The target is the polymerase nucleotidyl transferase domain-containing protein from Rhodoplanes roseus.

Target sequence: MERCRGSTGPGGPRSDTPVVRGHWNARACRIMFQEPKIERVMSRDDIIQRIRARAEAVKAFGATALYIYGSRARGDGRTDSDLDVFVDFDPSRFSYVELVGLEDMLSRELELKVQLGTHDALHPLMKSRIEREAIRVL

Starting nanobody, numbered sequentially along the chain: QVQLQESGGGLVQPGGSLRLSCAASGTDLKDSVLGWYRQAPGKERELVASINSLDSTHYAESVEGRFTISRDNVKNTLYLQMNSLKPEDTAMYYCRDYFTESWGQGTQVTVSS

Predicted complex (target, then binder):
Amino acid sequence: MERCRGSTGPGGPRSDTPVVRGHWNARACRIMFQEPKIERVMSRDDIIQRIRARAEAVKAFGATALYIYGSRARGDGRTDSDLDVFVDFDPSRFSYVELVGLEDMLSRELELKVQLGTHDALHPLMKSRIEREAIRVL
Amino acid sequence: QVQLQESGGGLVQPGGSLRLSCAASGTDLKDSVLGWYRQAPGKERELVASINSLDSTHYAESVEGRFTISRDNVKNTLYLQMNSLKPEDTAMYYCRDYFTESWGQGTQVTVSS
């Protein structure tokens, strides 16, 4: 990532930088303008709020309910954890095209990798666990 | 490149009607999820009506019964028929294709006496 100005290359070897004293204000300035990015785990409540802000878009695809589950619903997700989601829908008004598009839209809007499934596709052996931890968002 | 072009806006009296059009190029509107949004001055853009790949429609409560979304796959055009217009319908109207993330430039609808 580039900084405010640079007559010299980005964060090069130290020998290029300190030796030339004040002249490296250009390089230091480029570094100073590039704030370190602080990675934070998006909270469960933030995720819920962002999905609710997109409720009309979710309905536009044809979903009738939306639930989150898994590590982010439990509150123990990591920064790189996927968001597990399932939806209810009317089969006459919702197809695989809608499922794929909704997953893609949610992934973009939340800036998370969303794993979207349908309620009826939950594995029977895991269904009771998923239902216990699932949070209905829409 | 994908382009969406809205048209059909204008000035109309309360109770009047307008039909908005959104012509698409560079993509097919068939088998897509599409919407009409509006944005009044100082307000956030809101979804007004949508139609999905199965032609299932959804409307905001404020316009249900008055507005009708439709799609013409031959002309590759999305429509919004707006009837019984009210001053609160005054806004810039945009069409959106959810699959291409495309927006149009908008068409102004103004409802005033």

All structures and effects described here come from computational prediction, and none has been confirmed by experiment.

## Round 1

How does the starting nanobody, the first template, respond to p.Leu54Phe + p.Ser56Thr in CDR2? The modelled interface deteriorates sharply, leaving no reliable pose. In the template, Leu54 lies against the target's Arg93–Phe94–Ser95 loop and Ser56 hydrogen-bonds to that arginine. Either larger side chain may crowd the loop.

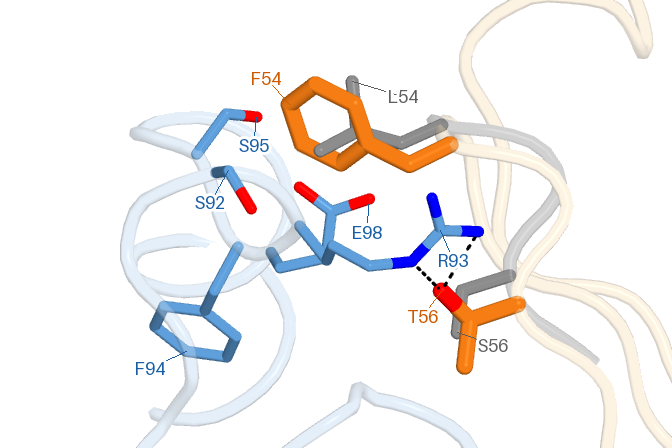
The mutations p.Leu54Phe + p.Ser56Thr near target Arg93, Phe94 and Ser95, with old side chains gray, new ones orange and target residues blue. Throughout, dashed lines are the polar contacts of just the one model drawn; the discussion ignores those that don't recur across predictions.

## Round 2

What follows from p.Val33Tyr + p.Tyr98Phe, in CDR1 and CDR3? Predicted binding is far weaker, and the placement is uncertain. Both original residues rest on target Ala60 and Phe61. Replacing valine with a large ring is the more drastic change and may overfill this shared space.

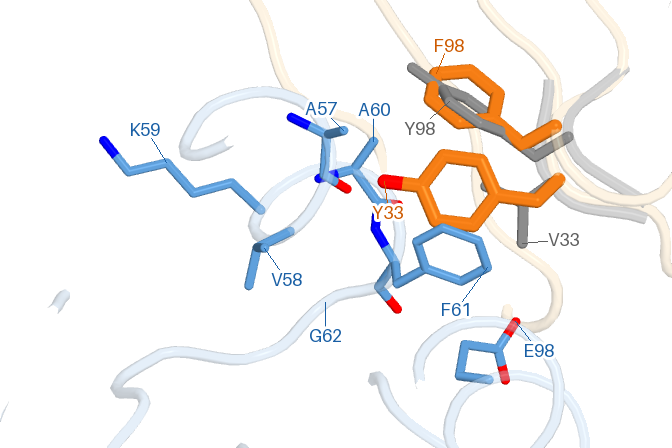
The mutations p.Val33Tyr + p.Tyr98Phe, overlaid on the template's pose near target Ala57, Ala60 and Phe61.

## Round 3

What does p.Ser53Arg + p.His58Asp do in CDR2? The variant is a much poorer predicted binder, with no dependable pose. The template's Ser53 and His58 hydrogen-bond to target Glu98 and Glu56, respectively. Arginine may be too long despite its complementary charge, and aspartate could repel target Glu56.

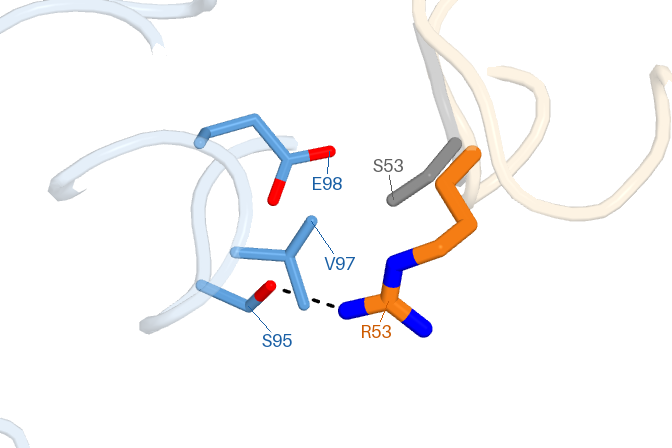
The mutation p.Ser53Arg beside target Ser95, Val97 and Glu98.

## Round 4

How does p.Ser53Asn + p.Leu54Glu fare? The modelled interface deteriorates so much that its geometry is unreliable. Asparagine may not reproduce serine's bonding to target Glu98, while glutamate replaces a hydrophobic contact with a negative charge near that same acid.

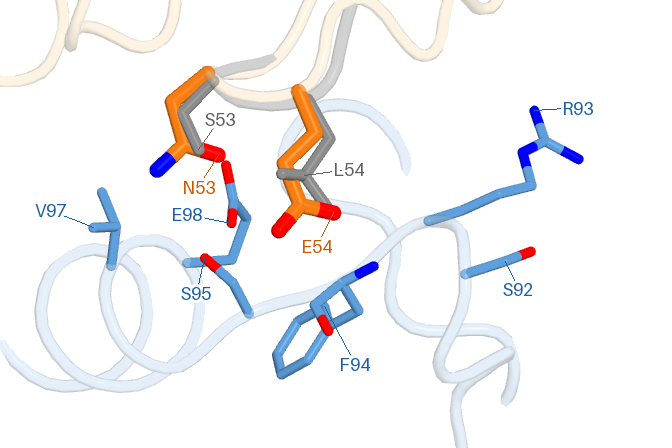
The mutations p.Ser53Asn + p.Leu54Glu, overlaid on the template's pose near target Phe94 and Glu98.

## Round 5

What is the effect of p.Asn52Ser + p.Leu54Gln? Predicted binding is far weaker, and no convincing complex forms. The template's Asn52 hydrogen-bonds to the backbone of target Phe61 and Arg93. Serine may be too short to bridge them, and glutamine makes the neighbouring loop contact polar.

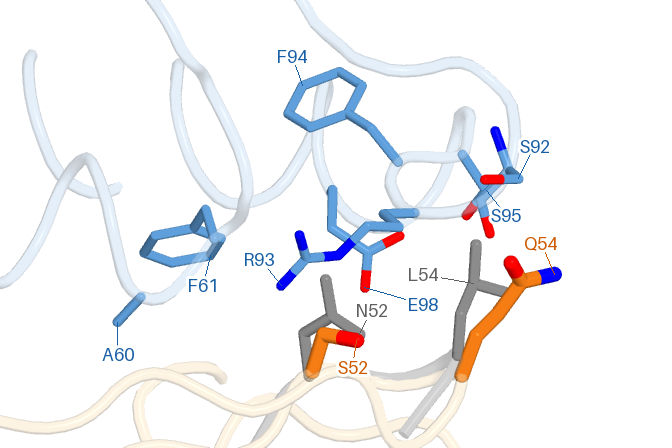
The mutations p.Asn52Ser + p.Leu54Gln, overlaid on the template's pose near target Phe61, Arg93 and Phe94.

## Round 6

Where does p.Leu54Asp + p.Glu101Phe lead? It gives a much poorer predicted binder that cannot be placed with confidence. Phenylalanine cannot keep the salt bridge from CDR3 Glu101 to target Arg108, and aspartate gives up leucine's nonpolar surface. Either loss could be responsible.

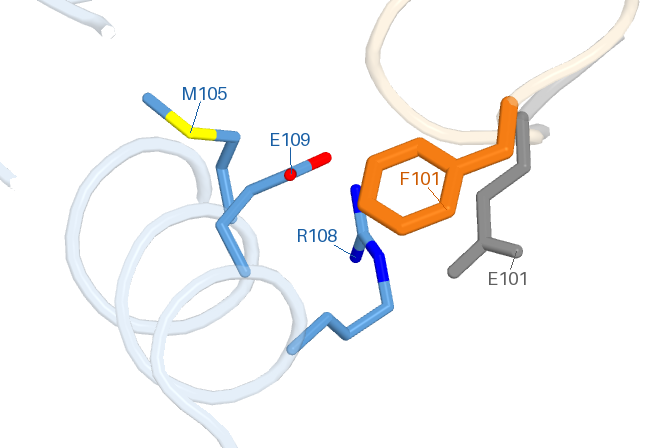
The mutation p.Glu101Phe, overlaid on the template's pose near target Met105, Arg108 and Glu109.

## Round 7

What happens with p.Phe99Tyr + p.Glu101Gln in CDR3? The modelled interface deteriorates. Tyr99 keeps phenylalanine's contacts with target Val97 and Gly101, adding contact with Phe61 and a hydrogen bond to the Val97 backbone. Gln101, however, reduces the salt bridge with target Arg108 to a hydrogen bond, which may outweigh those gains.

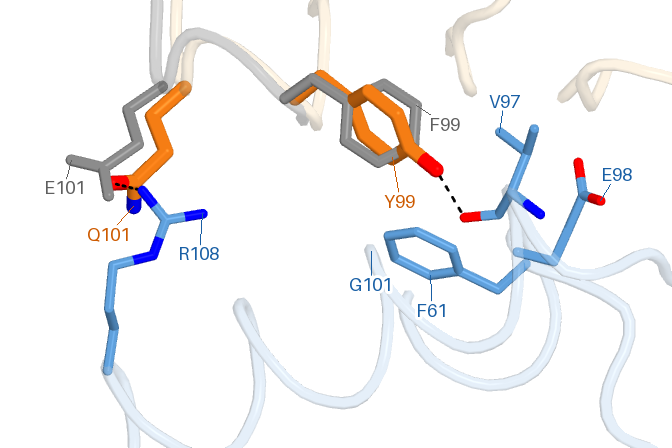
The mutations p.Phe99Tyr + p.Glu101Gln among target Phe61, Val97, Gly101 and Arg108.

## Round 8

How does p.His58Asn + p.Tyr98Phe compare with the template? Predicted binding is stronger, and this variant becomes the template. Asn58 trades histidine's bond to target Glu56 for one to the Lys59 backbone. Phe98 keeps tyrosine's contacts with target Ala57, Ala60 and Phe61, a nonpolar patch that plausibly suits a ring without a hydroxyl, and its backbone bonds to Arg108. Binder Arg96 also gains a salt bridge with target Glu109.

Credit cannot be divided between the mutations, but their success points to Tyr33 as the likely problem in round 2.

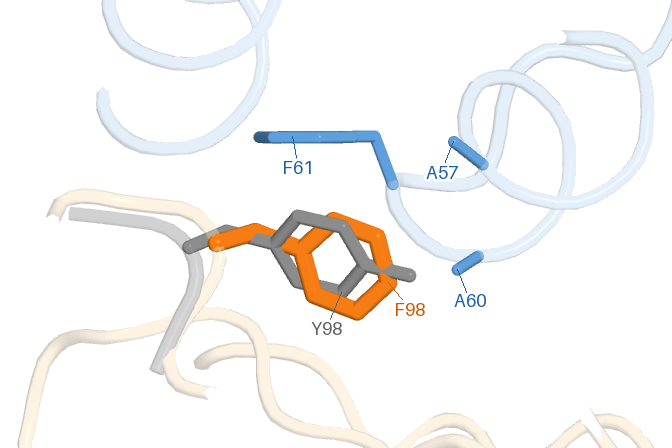
The mutation p.Tyr98Phe against target Ala57, Ala60 and Phe61.

## Round 9

What comes of p.Asp31Ile + p.Asn58Gln? The modelled interface is essentially unchanged, and the template stays. In CDR1, residue 31 only grazes target Val97 in either form. Gln58 preserves the bond to the target's Lys59 backbone and adds some packing there, so either amide seems to serve.

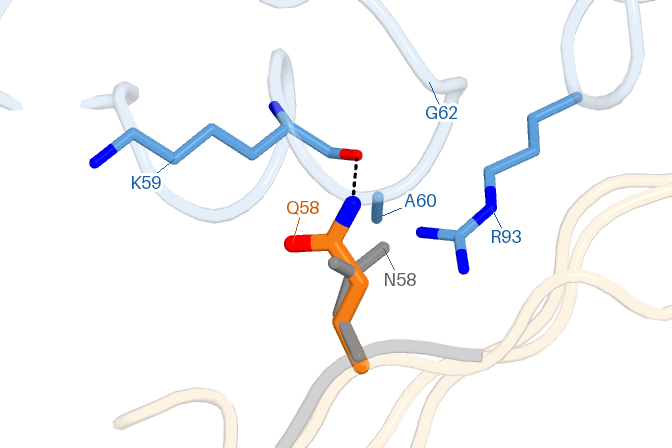
The mutation p.Asn58Gln near target Lys59, Ala60 and Arg93.

## Round 10

How does the template take p.Leu54Ile + p.Ser56Ile? It becomes a poorer predicted binder. Ile54 still touches target Arg93 and Phe94 but loses Ser95, while Ile56 meets Arg93 without serine's hydrogen bond. Binder Ser53 gains a bond to target Ser95, but binder Phe98 loses contact with Ala60, suggesting that the added bulk shifts the fit.

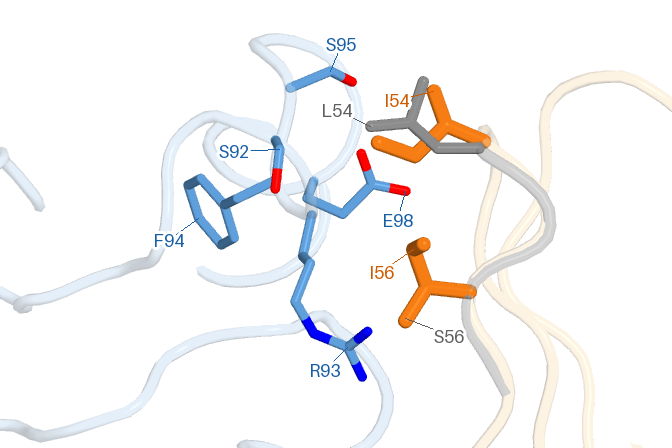
The mutations p.Leu54Ile + p.Ser56Ile near target Arg93, Phe94 and Ser95, with the old binder overlaid on the new pose.

## Round 11

What does p.Ser56Asp + p.Phe98Thr bring? Predicted binding is far weaker, with no trustworthy pose. Aspartate could in principle pair with target Arg93, which serine already bonds to. Threonine, though, is probably too small to cover the target's Ala57–Ala60–Phe61 patch as phenylalanine does.

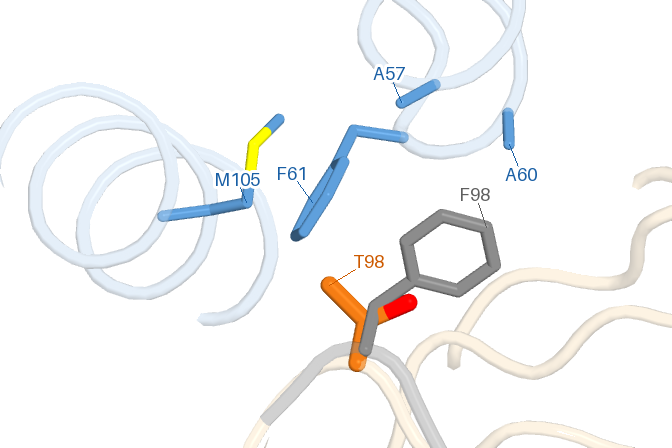
The mutation p.Phe98Thr, overlaid on the template's pose near target Ala57, Ala60 and Phe61.

## Round 12

And what of p.Asn52Lys + p.Phe98Asp? The modelled interface deteriorates severely, and the docking is uncertain. Lysine lacks the amide that bridges the target's Phe61 and Arg93 backbones, while aspartate would put a charge where the ring meets nonpolar surface.

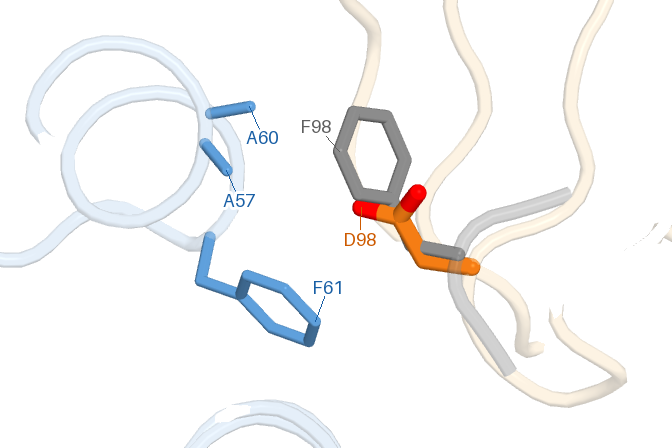
The mutation p.Phe98Asp, overlaid on the template's pose near target Ala57, Ala60 and Phe61.

## Round 13

What results from p.Asn52Tyr + p.Phe98Tyr? This is a much poorer predicted binder, lacking a credible pose. Tyr98 sat against target Phe61 in the starting design, so suspicion falls mainly on Tyr52, whose ring may not fit where asparagine bonds to the target backbone.

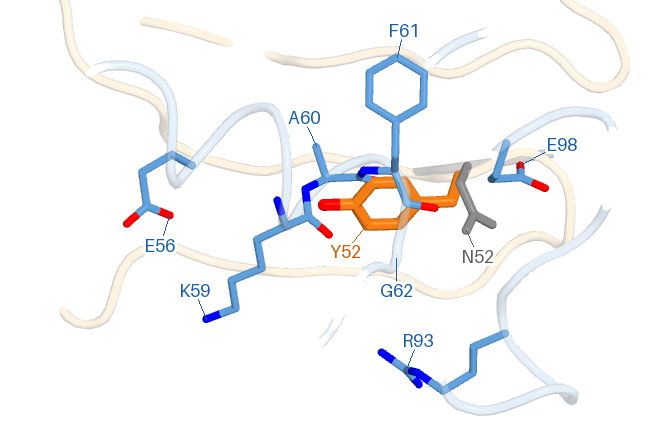
The mutation p.Asn52Tyr, overlaid on the template's pose near target Phe61, Arg93 and Glu98.

## Round 14

How does p.Asn52Tyr + p.Phe98Trp turn out? Predicted binding is far weaker, and the pose is again unresolved. Losing asparagine's backbone bonds is common to this round and the previous one, so it says little about whether tryptophan alone could fit the target's nonpolar patch.

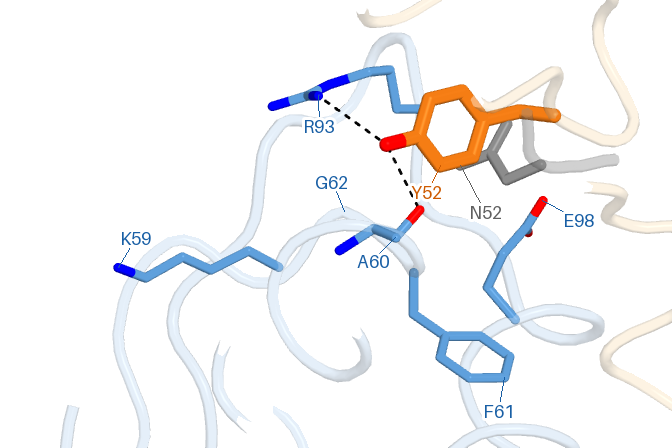
The mutation p.Asn52Tyr near target Phe61, Gly62, Arg93 and Glu98.

## Round 15

What changes with p.Asp31Asn + p.Asn52Asp? The modelled interface deteriorates greatly. Residue 31 still only brushes target Val97, but Asp52 loses both backbone bonds and sits near the like charge of target Glu98. Binder Ser56 also loses its bond to target Arg93, and binder Phe98 its contact with Ala60. Since aspartate matches asparagine in size, position 52 appears to need a neutral hydrogen-bond donor.

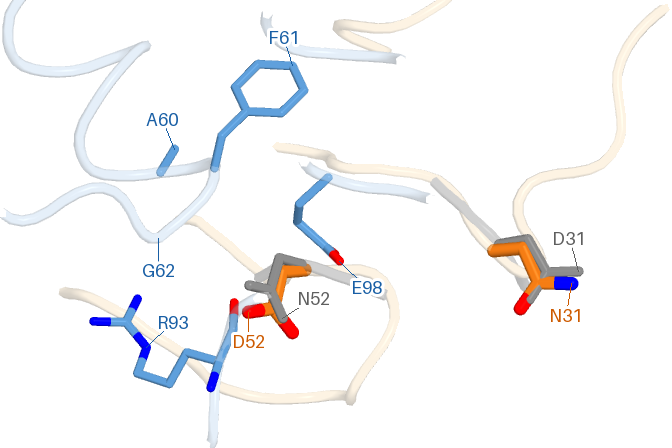
The mutations p.Asp31Asn + p.Asn52Asp, with target Phe61, Arg93 and Glu98.

## Round 16

What is the outcome of p.Ser56Ala + p.Phe99Asn? The modelled interface improves, making this the new template. Ala56 stays against target Arg93 without serine's hydrogen bond. Asn99 keeps contact with target Phe61, gives up Val97 and Gly101, and bonds through its backbone to Arg108. Binder Ser53 also loses contact with target Val97, and binder Arg96 its salt bridge with Glu109. These changes, mostly losses, do not readily explain the gain.

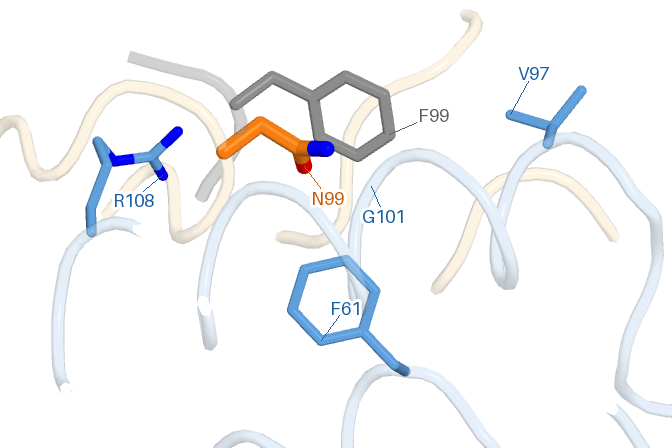
The mutation p.Phe99Asn among target Phe61, Val97, Gly101 and Arg108.

## Round 17

How does p.Leu54Asn + p.Ala56Val perform? The variant is a far poorer predicted binder. Asn54 retains only target Arg93 among leucine's loop contacts. Val56 still touches that arginine, but the template's hydrogen bonds to it from Asn58 and the Thr57 backbone disappear. The branched valine may displace the arginine, or the polar asparagine may unsettle the loop contact.

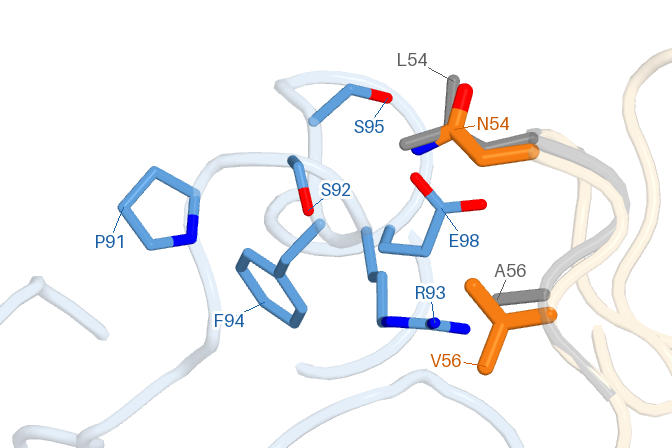
The mutations p.Leu54Asn + p.Ala56Val beside target Arg93, Phe94 and Ser95.

## Round 18

What effect does p.Asp31Leu + p.Leu54Val have? Predicted binding is about the same, and the template is retained. Leu31 touches target Val97 more lightly than aspartate does, while binder Ser53 regains contact there. Val54, like Asn54, reaches only target Arg93, so reduced loop coverage alone probably does not explain round 17.

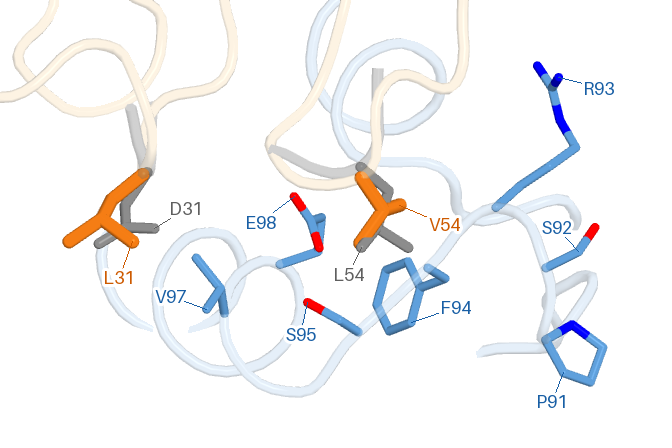
The mutations p.Asp31Leu + p.Leu54Val near target Arg93, Phe94, Ser95 and Val97.

## What the target wants

The best design comes from round 16 and carries p.Ser56Ala + p.His58Asn + p.Tyr98Phe + p.Phe99Asn. It is a far better predicted binder than the start, with a confidently modelled interface.

Final sequence: QVQLQESGGGLVQPGGSLRLSCAASGTDLKDSVLGWYRQAPGKERELVASINSLDATNYAESVEGRFTISRDNVKNTLYLQMNSLKPEDTAMYYCRDFNTESWGQGTQVTVSS

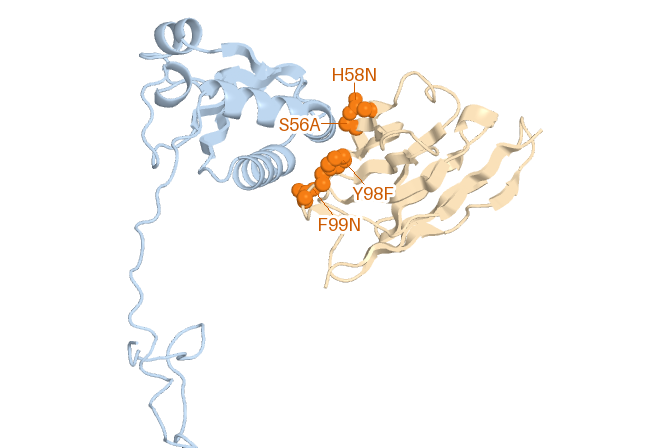
The final complex, with the target pale blue, the binder pale orange and side chains that differ from the start as orange spheres.

The predictions favor covering the target's Ala57–Ala60–Phe61 patch with an aromatic ring at binder position 98, preferably phenylalanine, beside a compact Val33. In CDR2, they favor Asn52 bridging the target's Phe61 and Arg93 backbones, Ser53 bonding to Glu98, and leucine or valine at 54 against the Arg93 loop. A small residue at binder position 56 and an amide at 58 suit target Arg93 and Lys59, while binder Glu101 forms salt bridges with target Arg54 and Arg108. Binder position 31 appears tolerant, and 99 needs no ring.

Because mutations come in pairs, individual preferences remain inferences. On the binder, the predictions argue against replacing Asn52 or Ser53, adding bulk at 33 or 56, placing polar or aromatic residues at 54 or small polar ones at 98, and removing the negative charge at 101.